# Designing a minibinder against an addiction module antidote protein

The target is an addiction module antidote protein, the antitoxin of a bacterial toxin-antitoxin pair. Its site combines helices and loops, offering tyrosines, aliphatic side chains and a strip of acidic residues.

Target sequence: MTSKETFSRYDSADYLKSEQDIVAYLEAVIEEGGDDPVYIAQALGVVARAHNMSQLARDTGMSREGLYKALSEDGNPSFATIVKVAHALGLRLGFKPAA

Starting binder, 94 residues: NLLKEKMSEDYILKLMKENKDKLKKGPGFKDIEKLKKKAKELFKDYLKDIEELAKKEAAKGKGEPSEKELRDIKLFIKGQIKMLVRSFIEFLKQ

Predicted structure:
Amino acid sequence: MTSKETFSRYDSADYLKSEQDIVAYLEAVIEEGGDDPVYIAQALGVVARAHNMSQLARDTGMSREGLYKALSEDGNPSFATIVKVAHALGLRLGFKPAA
Amino acid sequence: NLLKEKMSEDYILKLMKENKDKLKKGPGFKDIEKLKKKAKELFKDYLKDIEELAKKEAAKGKGEPSEKELRDIKLFIKGQIKMLVRSFIEFLKQ
């Protein structure tokens, strides 16, 4: 038995295969919970697991474990960390009027 | 794994071909916003199936998904509709 089959837990990262999937996922997160930093941090965690955690760790200057923990649902990443992760993923942060 | 199968490139391409055939009764390509709205309608049942399969996977061994898992699945599905609509519009241009 493999541990994956035993623990059968859904993870969206397993289904984000292309850059187009990743960008669409992040856009949806921003549209639904753009003001909630937990949503943003958690979404970046999903994308990091789907893409290249080692590259993101190098680009942010963090250990892999530190980056994983920071982007978990219980993490509290600094804004600097969020900016570095977004830039390493090829994203730009922006502001839009709320109303 | 049925979720993996329905998320495959081959399955999605087949779905796009089937939905293209349904458009011959719809609005022309000149009204892009109406076309996007129609595309969302055409993929609606597929995305409901994907959402239910994801919920079943998350519930495996514990009865029901956690609130966090339901939130993650909902966000994933919303991302998938965006990707499918964009890909479908590009597919129709060919």
């Amino acid at each position: 038995m493999t541990s994956k089959e035993t623990f059968s837990r859904y993870d969206s990262a397993d289904y984000l295969k292309s850059e187009q999937d990743i960008v669409a996922y992040l856009e949806a997160v921003i549209e639904e919970g753009g003001d909630d930093p937990v949503y943003i941090a958690q979404a970046l965690g999903v994308v990091a697991r789907a893409h290249n955690m080692s590259q993101l760790a190098r680009d942010t200057g963090m250990s892999r474990e530190g980056l994983y923990k920071a982007l978990s649902e219980d993490g509290n990443p600094s804004f600097a960390t969020i900016v570095k992760v977004a830039h390493a993923l090829g994203l730009r942060l922006g502001f839009k009027p709320a109303a | 794994n049925l979720l993996k199968e329905k998320m495959s490139e081959d399955y999605i391409l087949k779905l796009m071909k089937e939905n293209k055939d349904k458009l011959k009764k719809g609005p022309g390509f000149k009204d892009i916003e109406k076309l996007k709205k129609k595309a969302k309608e055409l993929f609606k049942d597929y995305l409901k199936d994907i959402e239910e399969l994801a919920k079943k996977e998350a519930a495996k061994g514990k009865g029901e998904p956690s609130e966090k898992e339901l939130r993650d699945i909902k966000l994933f599905i919303k991302g998938q509709i965006k990707m499918l609509v964009r890909s479908f519009i590009e597919f129709l241009k060919q």

Every structure and binding outcome here is computed, and none comes from an experiment.

At the start, binder helices 1 and 3 lie against target Y10 and Y15, while helix 4 supplies most of the other contacts. Each round edits the best design so far, called the reference, and edited positions always belong to the binder.

## The tyrosine patch and its surroundings

Round 1. What happens with N to D at position 1, A to M at position 54 and E to D at position 69? Binder A54 rests on target Y10, while N1 and E69 only graze target Y15 and R9, respectively.

Result: The calculation strongly disfavors this set. It finds no reliable bound arrangement, so the contacts cannot show which edit is responsible.

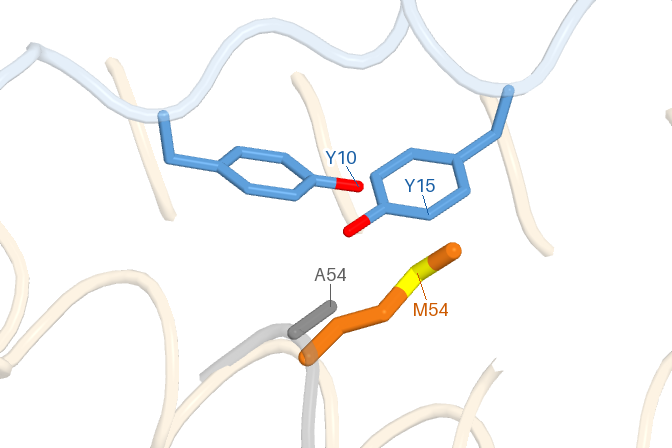
A to M at position 54 near target Y10 and Y15, with the old side chain gray, the new one orange and target residues blue. The close-ups each come from a single predicted structure, whose polar contacts are dashed; the text follows the consensus of the predictions, so the two can differ.

Round 2. What does A to M at position 54 do alone, replacing the methyl group that meets target Y10?

Result: Predicted binding is weaker. Methionine reaches target Y10 and Y15, and Y10 gains contact with binder A58 but loses binder L3. The longer side chain may crowd out useful leucine packing.

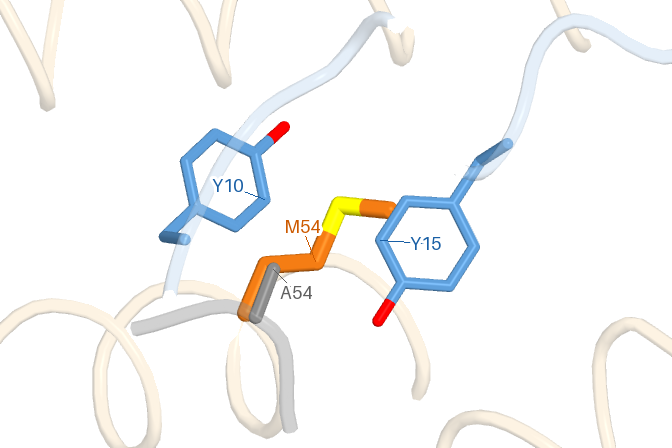
A to M at position 54, beside target Y10 and Y15.

Round 3. How does the binder fare with E to V at position 57, I to V at position 73 and L to I at position 75? The first two original residues touch target Y10, and the leucine lies against target V29, E32 and Y39.

Result: Predicted binding is much weaker, and the binder's placement is uncertain. Even conservative swaps alter shape, and added beta branching may strain the helices, but these effects are not separated.

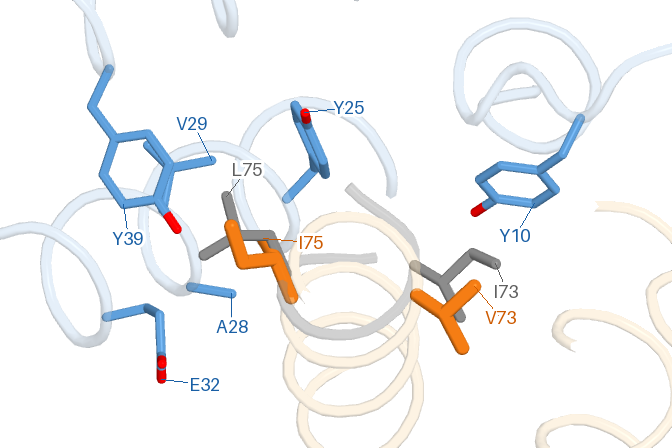
L to I at position 75 and I to V at position 73, with target Y10, V29, E32 and Y39.

Round 4. Binder L3 nestles against target Y10 and Y15. What follows from L to K at position 3?

Result: This single edit is heavily disfavored, leaving no dependable model of the complex. The aromatic rings probably need a nonpolar neighbor, and lysine's charge would be costly to shield from water.

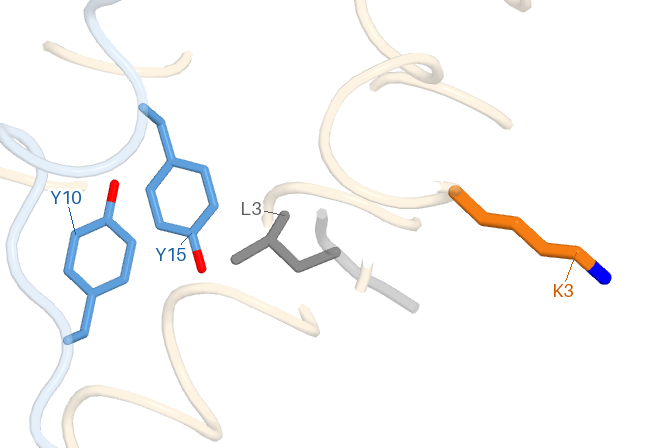
L to K at position 3, overlaid on the reference pose, with target Y10 and Y15.

Round 5. What about R to N at position 71, I to V at position 73 and F to L at position 76? The arginine touches target Y39 and hydrogen-bonds to Q42, the isoleucine meets target Y10, and the phenylalanine contacts target S12, Y15 and L16.

Result: Much weaker binding is predicted, without a trustworthy pose. All three side chains shrink, which may remove too much packing at once.

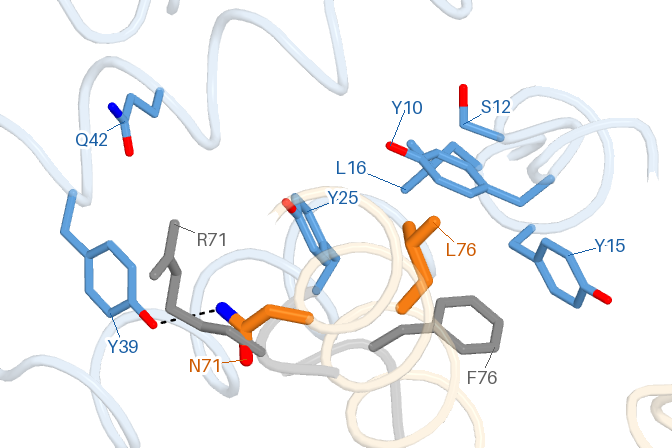
F to L at position 76 and R to N at position 71, with target Y15, L16, Y39 and Q42.

Round 6. Suppose F to L at position 76 comes instead with A to S at position 54 and R to E at position 71. The old residues' target partners include Y15, Y10 and Y39, respectively. Which way does the prediction move?

Result: The variant is strongly disfavored and cannot be placed with confidence. Reversing a positive charge may suit this acidic target poorly, though either companion edit could contribute.

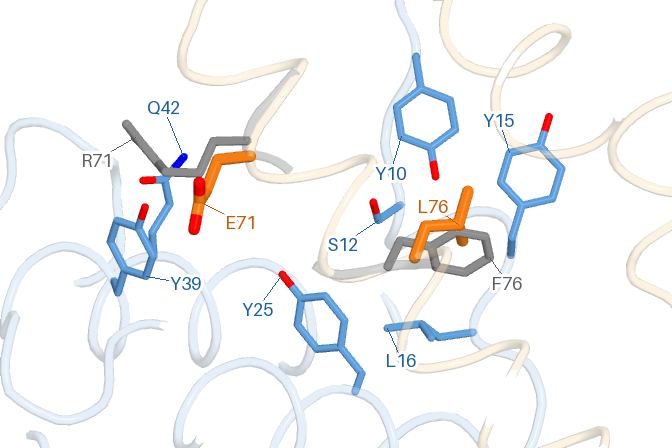
F to L at position 76 and R to E at position 71, overlaid on the reference pose near target Y15, L16, Y39 and Q42.

Round 7. What comes of E to D at position 69, I to T at position 73 and R to L at position 86? In order, the originals brush target R9, press against target Y10 and form a salt bridge with target E27.

Result: Predicted binding weakens sharply, and no convincing complex emerges. Losing the bridge and putting a polar group beside the tyrosine are both plausible costs. The starting design remains the reference.

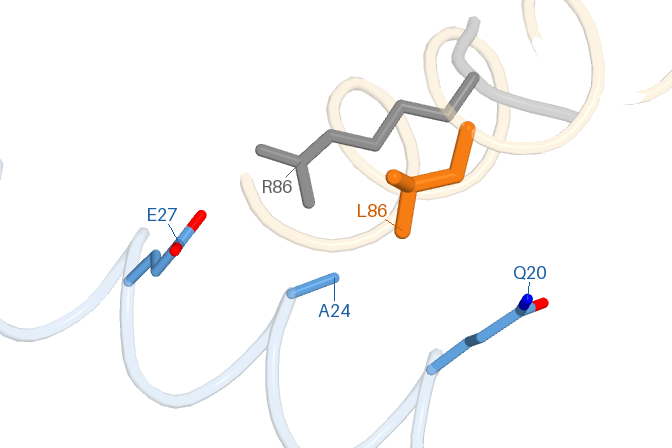
R to L at position 86, with target Q20, A24 and E27.

## Helix 4 and the loop before it

Round 8. Binder D72 hydrogen-bonds to target S12 and sits near target D11, while binder G26 and V85 have no consistent target partner. What is the effect of G to E at position 26, D to E at position 72 and V to I at position 85?

Result: The calculation favors this design, and all three edits enter the reference. Binder E72 packs against target S12 and hydrogen-bonds to both S12 and Y25, and binder M83 gains target A24. Glutamate's extra reach may ease repulsion from target D11, but no edit is tested alone.

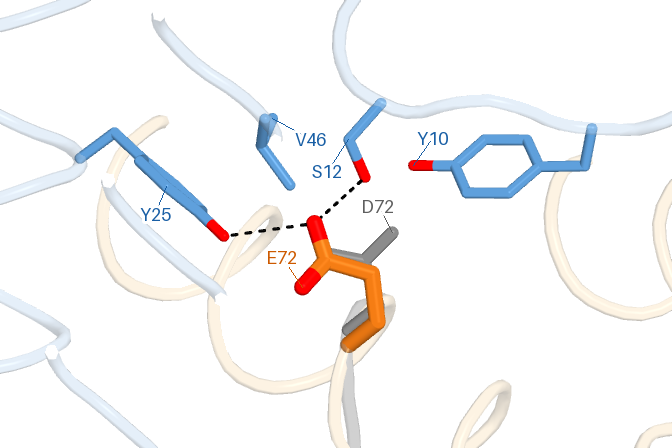
D to E at position 72, with target S12, Y25 and V46.

Round 9. What does F to V at position 76 do, where the ring lies against target S12, Y15 and L16?

Result: Predicted binding is stronger, and the valine is carried forward. It touches target L16 and Y25. Binder E57 gains a backbone-to-backbone hydrogen bond with target Y10, and binder K4 trades target Y15 for a salt bridge to D14. Binder E72 gains target V46, giving up its packing on S12 and its hydrogen bond to Y25. The smaller side chain seems to let the surrounding interface settle differently.

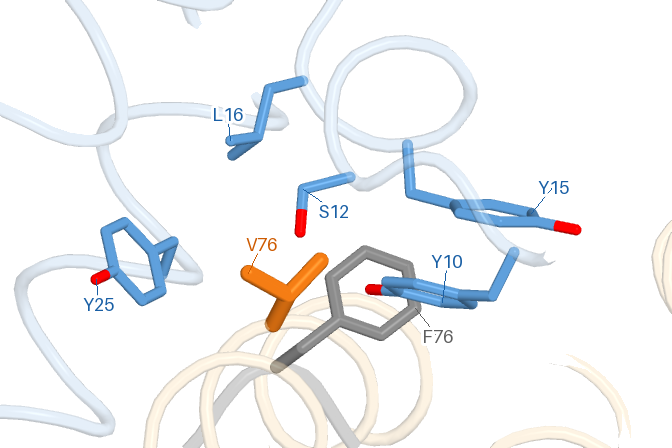
F to V at position 76, among target S12, Y15, L16 and Y25.

Round 10. Binder L75 now sits among target Y25, A28, V29 and E32. How does L to R at position 75 compare?

Result: It is strongly disfavored. Arginine forms a salt bridge with target E32 and keeps Y25 and V29, but leaves A28, and binder E72 loses its hydrogen bond to target S12. The new bridge apparently cannot repay the cost of a charge in a largely nonpolar patch.

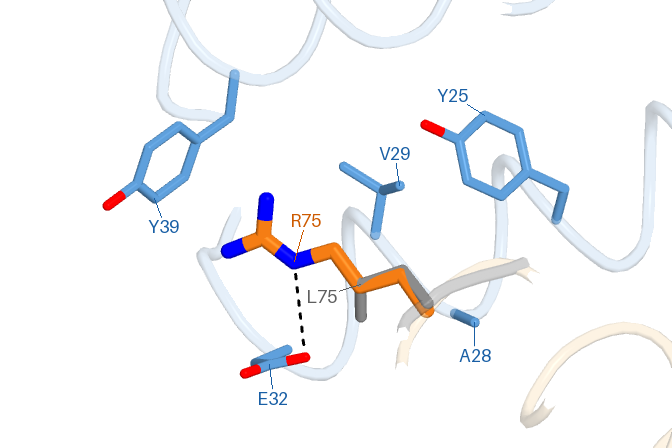
L to R at position 75, with target Y25, A28, V29 and E32.

Round 11. In the loop, binder K60 makes only glancing contact with target R9. What changes with K to H at position 60?

Result: Predicted binding is essentially unchanged, and the reference keeps lysine. Histidine lies against target F7 and R9, which suggests that extra contact at this edge is worth little.

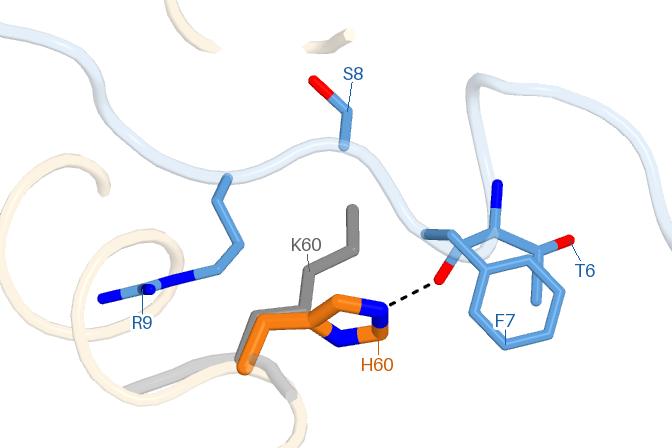
K to H at position 60, near target F7, S8 and R9.

Round 12. And L to F at position 75, replacing the leucine that meets target Y25, A28, V29 and E32?

Result: The prediction is for weaker binding. The ring exchanges target A28 for Y39. Some contacts appear elsewhere, but binder E57 loses its backbone bond to target Y10, binder E72 leaves target V46, and binder K74 loses its bridge to target E32. The added bulk probably shifts how the binder sits.

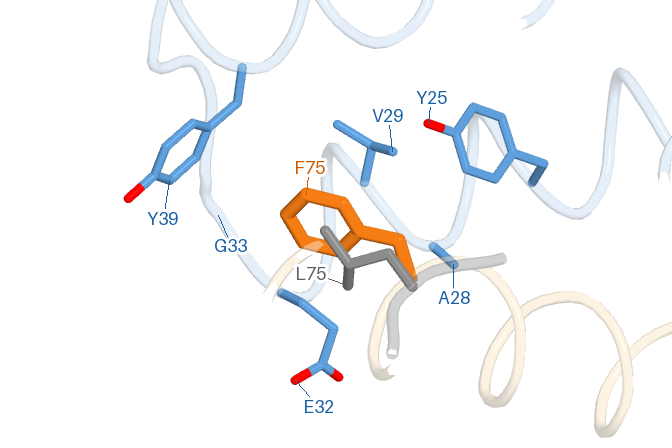
L to F at position 75, with target Y25, A28, V29, E32 and Y39.

## Polar contacts and neighboring packing

Round 13. Binder A58 skims target Y10, binder I73 rests on it, and binder K78 pairs with target E32. What follows from A to N at position 58, I to M at position 73 and K to R at position 78?

Result: Predicted binding is far weaker. Methionine keeps target Y10, and target R9 gains hydrogen bonding from binder N58 and a salt bridge from binder E69. However, binder positions 74 and 78 lose their bridges to target E32, and the backbone bond to target Y10 disappears. These losses likely outweigh the gains.

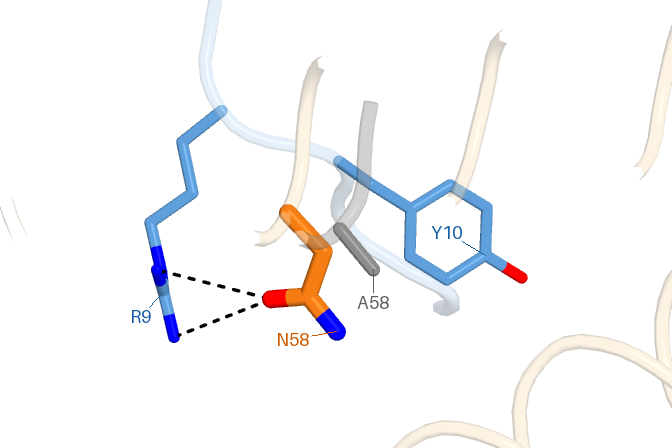
A to N at position 58, beside target R9 and Y10.

Round 14. How do L to M at position 3, E to L at position 72 and K to R at position 74 fare? The old leucine touches target Y10 and Y15, the glutamate meets target S12 and V46, and the lysine bridges to target E32.

Result: The calculation heavily disfavors them and leaves the pose unresolved. Leucine cannot replace the side-chain hydrogen bond to target S12, one possible cause among several.

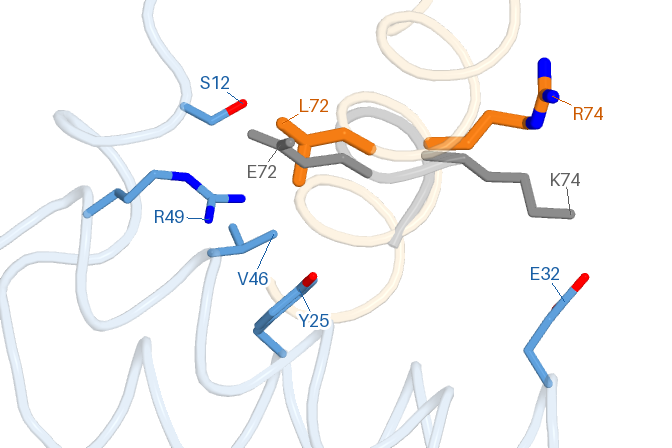
E to L at position 72 and K to R at position 74, with target S12, E32 and V46.

Round 15. What about E to K at position 57, L to E at position 75 and Q to E at position 80? Binder E57 lies along target Y10, and binder L75 fills the patch around target V29. Binder Q80 hydrogen-bonds to target D21 and the backbone of target Y15.

Result: Far weaker binding is predicted, with no credible placement. The new carboxylates would face target E32 and D21, so repulsion is a reasonable suspicion.

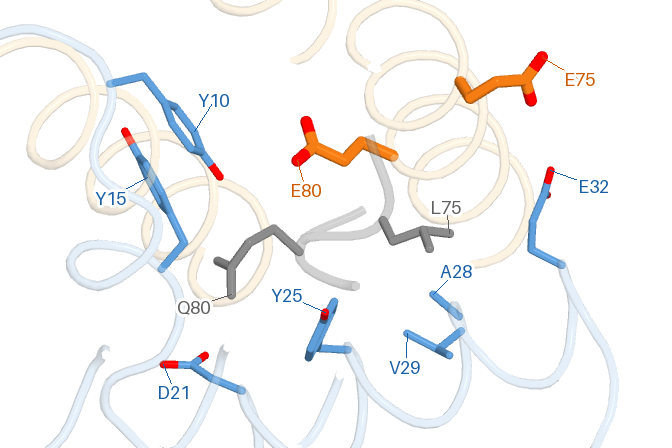
L to E at position 75 and Q to E at position 80, overlaid on the reference pose near target Y15, D21, V29 and E32.

Round 16. Where do E to R at position 57, K to N at position 68 and E to R at position 72 lead? In order, the originals contact target Y10, form a salt bridge with target E73 and hydrogen-bond to target S12.

Result: This combination is strongly disfavored, and its bound geometry is uncertain. Asparagine gives up the charge pair, and the arginines may fit poorly despite the target's overall acidity.

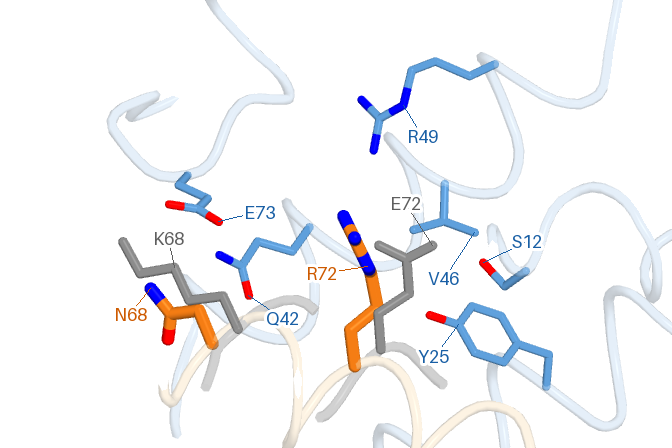
E to R at position 72 and K to N at position 68, with target S12, V46, R49 and E73.

Round 17. Binder E72 meets target S12 and V46, while binder L75 and V76 share target Y25. What happens with E to Y at position 72, L to V at position 75 and V to D at position 76?

Result: Predicted binding falls steeply, and no reliable pose remains. Burying aspartate beside target L16 is a likely penalty, although the other edits may disturb packing too.

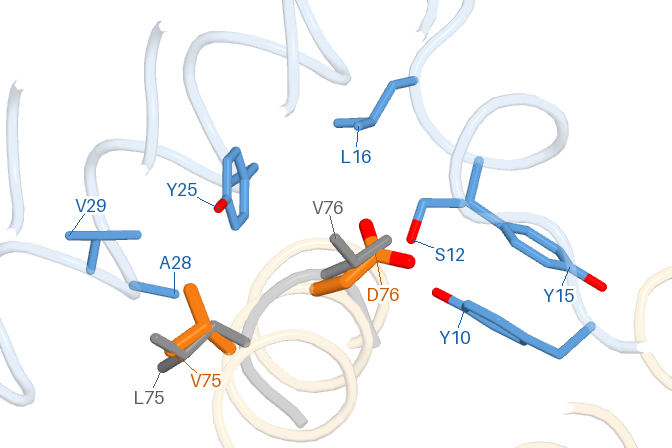
L to V at position 75 and V to D at position 76, overlaid on the reference pose with target L16, Y25, A28 and V29.

Round 18. What is the effect of M to L at position 7, E to D at position 72 and R to A at position 86? The methionine touches target Y15, the glutamate meets target S12 and V46, and the arginine bridges to target E27.

Result: The calculation strongly disfavors the set and cannot position it convincingly. Shortening the acid reverses part of round 8, and alanine removes a salt bridge, but each edit's share is unknown.

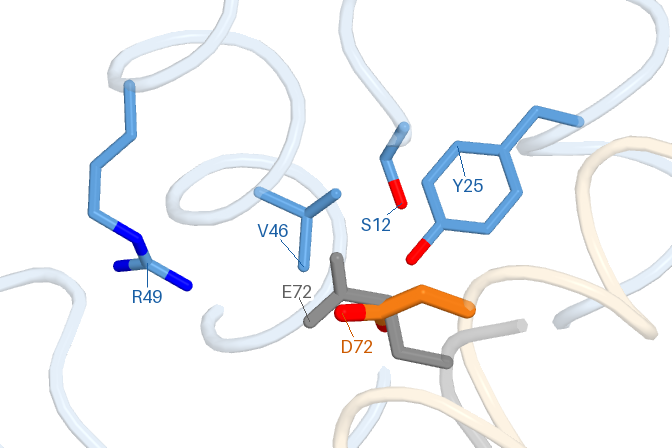
E to D at position 72, overlaid on the reference pose with target S12, Y25, V46 and R49.

## The whole interface

The best design is the reference from round 9, with much stronger predicted binding than the start. It carries G to E at position 26, D to E at position 72, F to V at position 76 and V to I at position 85.

Final sequence: NLLKEKMSEDYILKLMKENKDKLKKEPGFKDIEKLKKKAKELFKDYLKDIEELAKKEAAKGKGEPSEKELREIKLVIKGQIKMLIRSFIEFLKQ

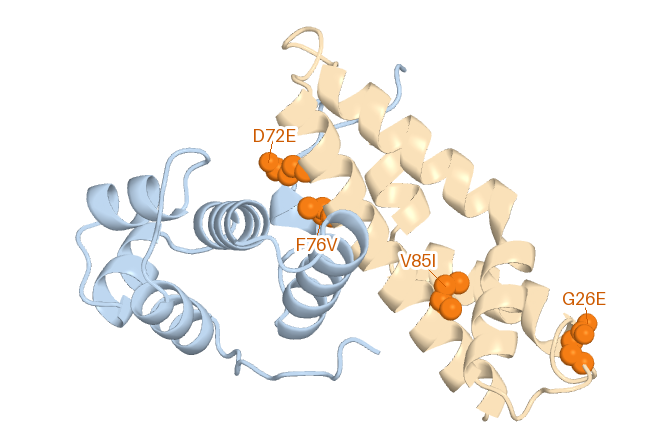
The final complex, with the target pale blue, the binder pale orange and side chains that differ from the start as orange spheres.

What, then, does this target want? The predictions favor nonpolar side chains of well-matched size. Single edits support binder L3 and a small A54 against the target's Y10 and Y15 patch, binder L75 against target Y25, A28 and V29, and a compact binder V76 against target L16 and Y25. Binder M7, I73 and I77 complete the modelled packing around the tyrosine patch.

Around that core, the favored design has hydrogen bonds from binder E72 to target S12, from binder Q80 to target Y15 and D21, and between the backbones of binder E57 and target Y10. Positive side chains at binder positions 4, 68, 74, 78, 82 and 86 pair with the target's acids. Evidence for these polar preferences is less direct, since it rests on modelled contacts and grouped edits.

The predictions argue against lysine at position 3, arginine at position 75 and extra bulk at positions 54, 75 and 76. More tentatively, they disfavor acids at positions 75, 76 and 80, and giving up the salt bridges along helix 4.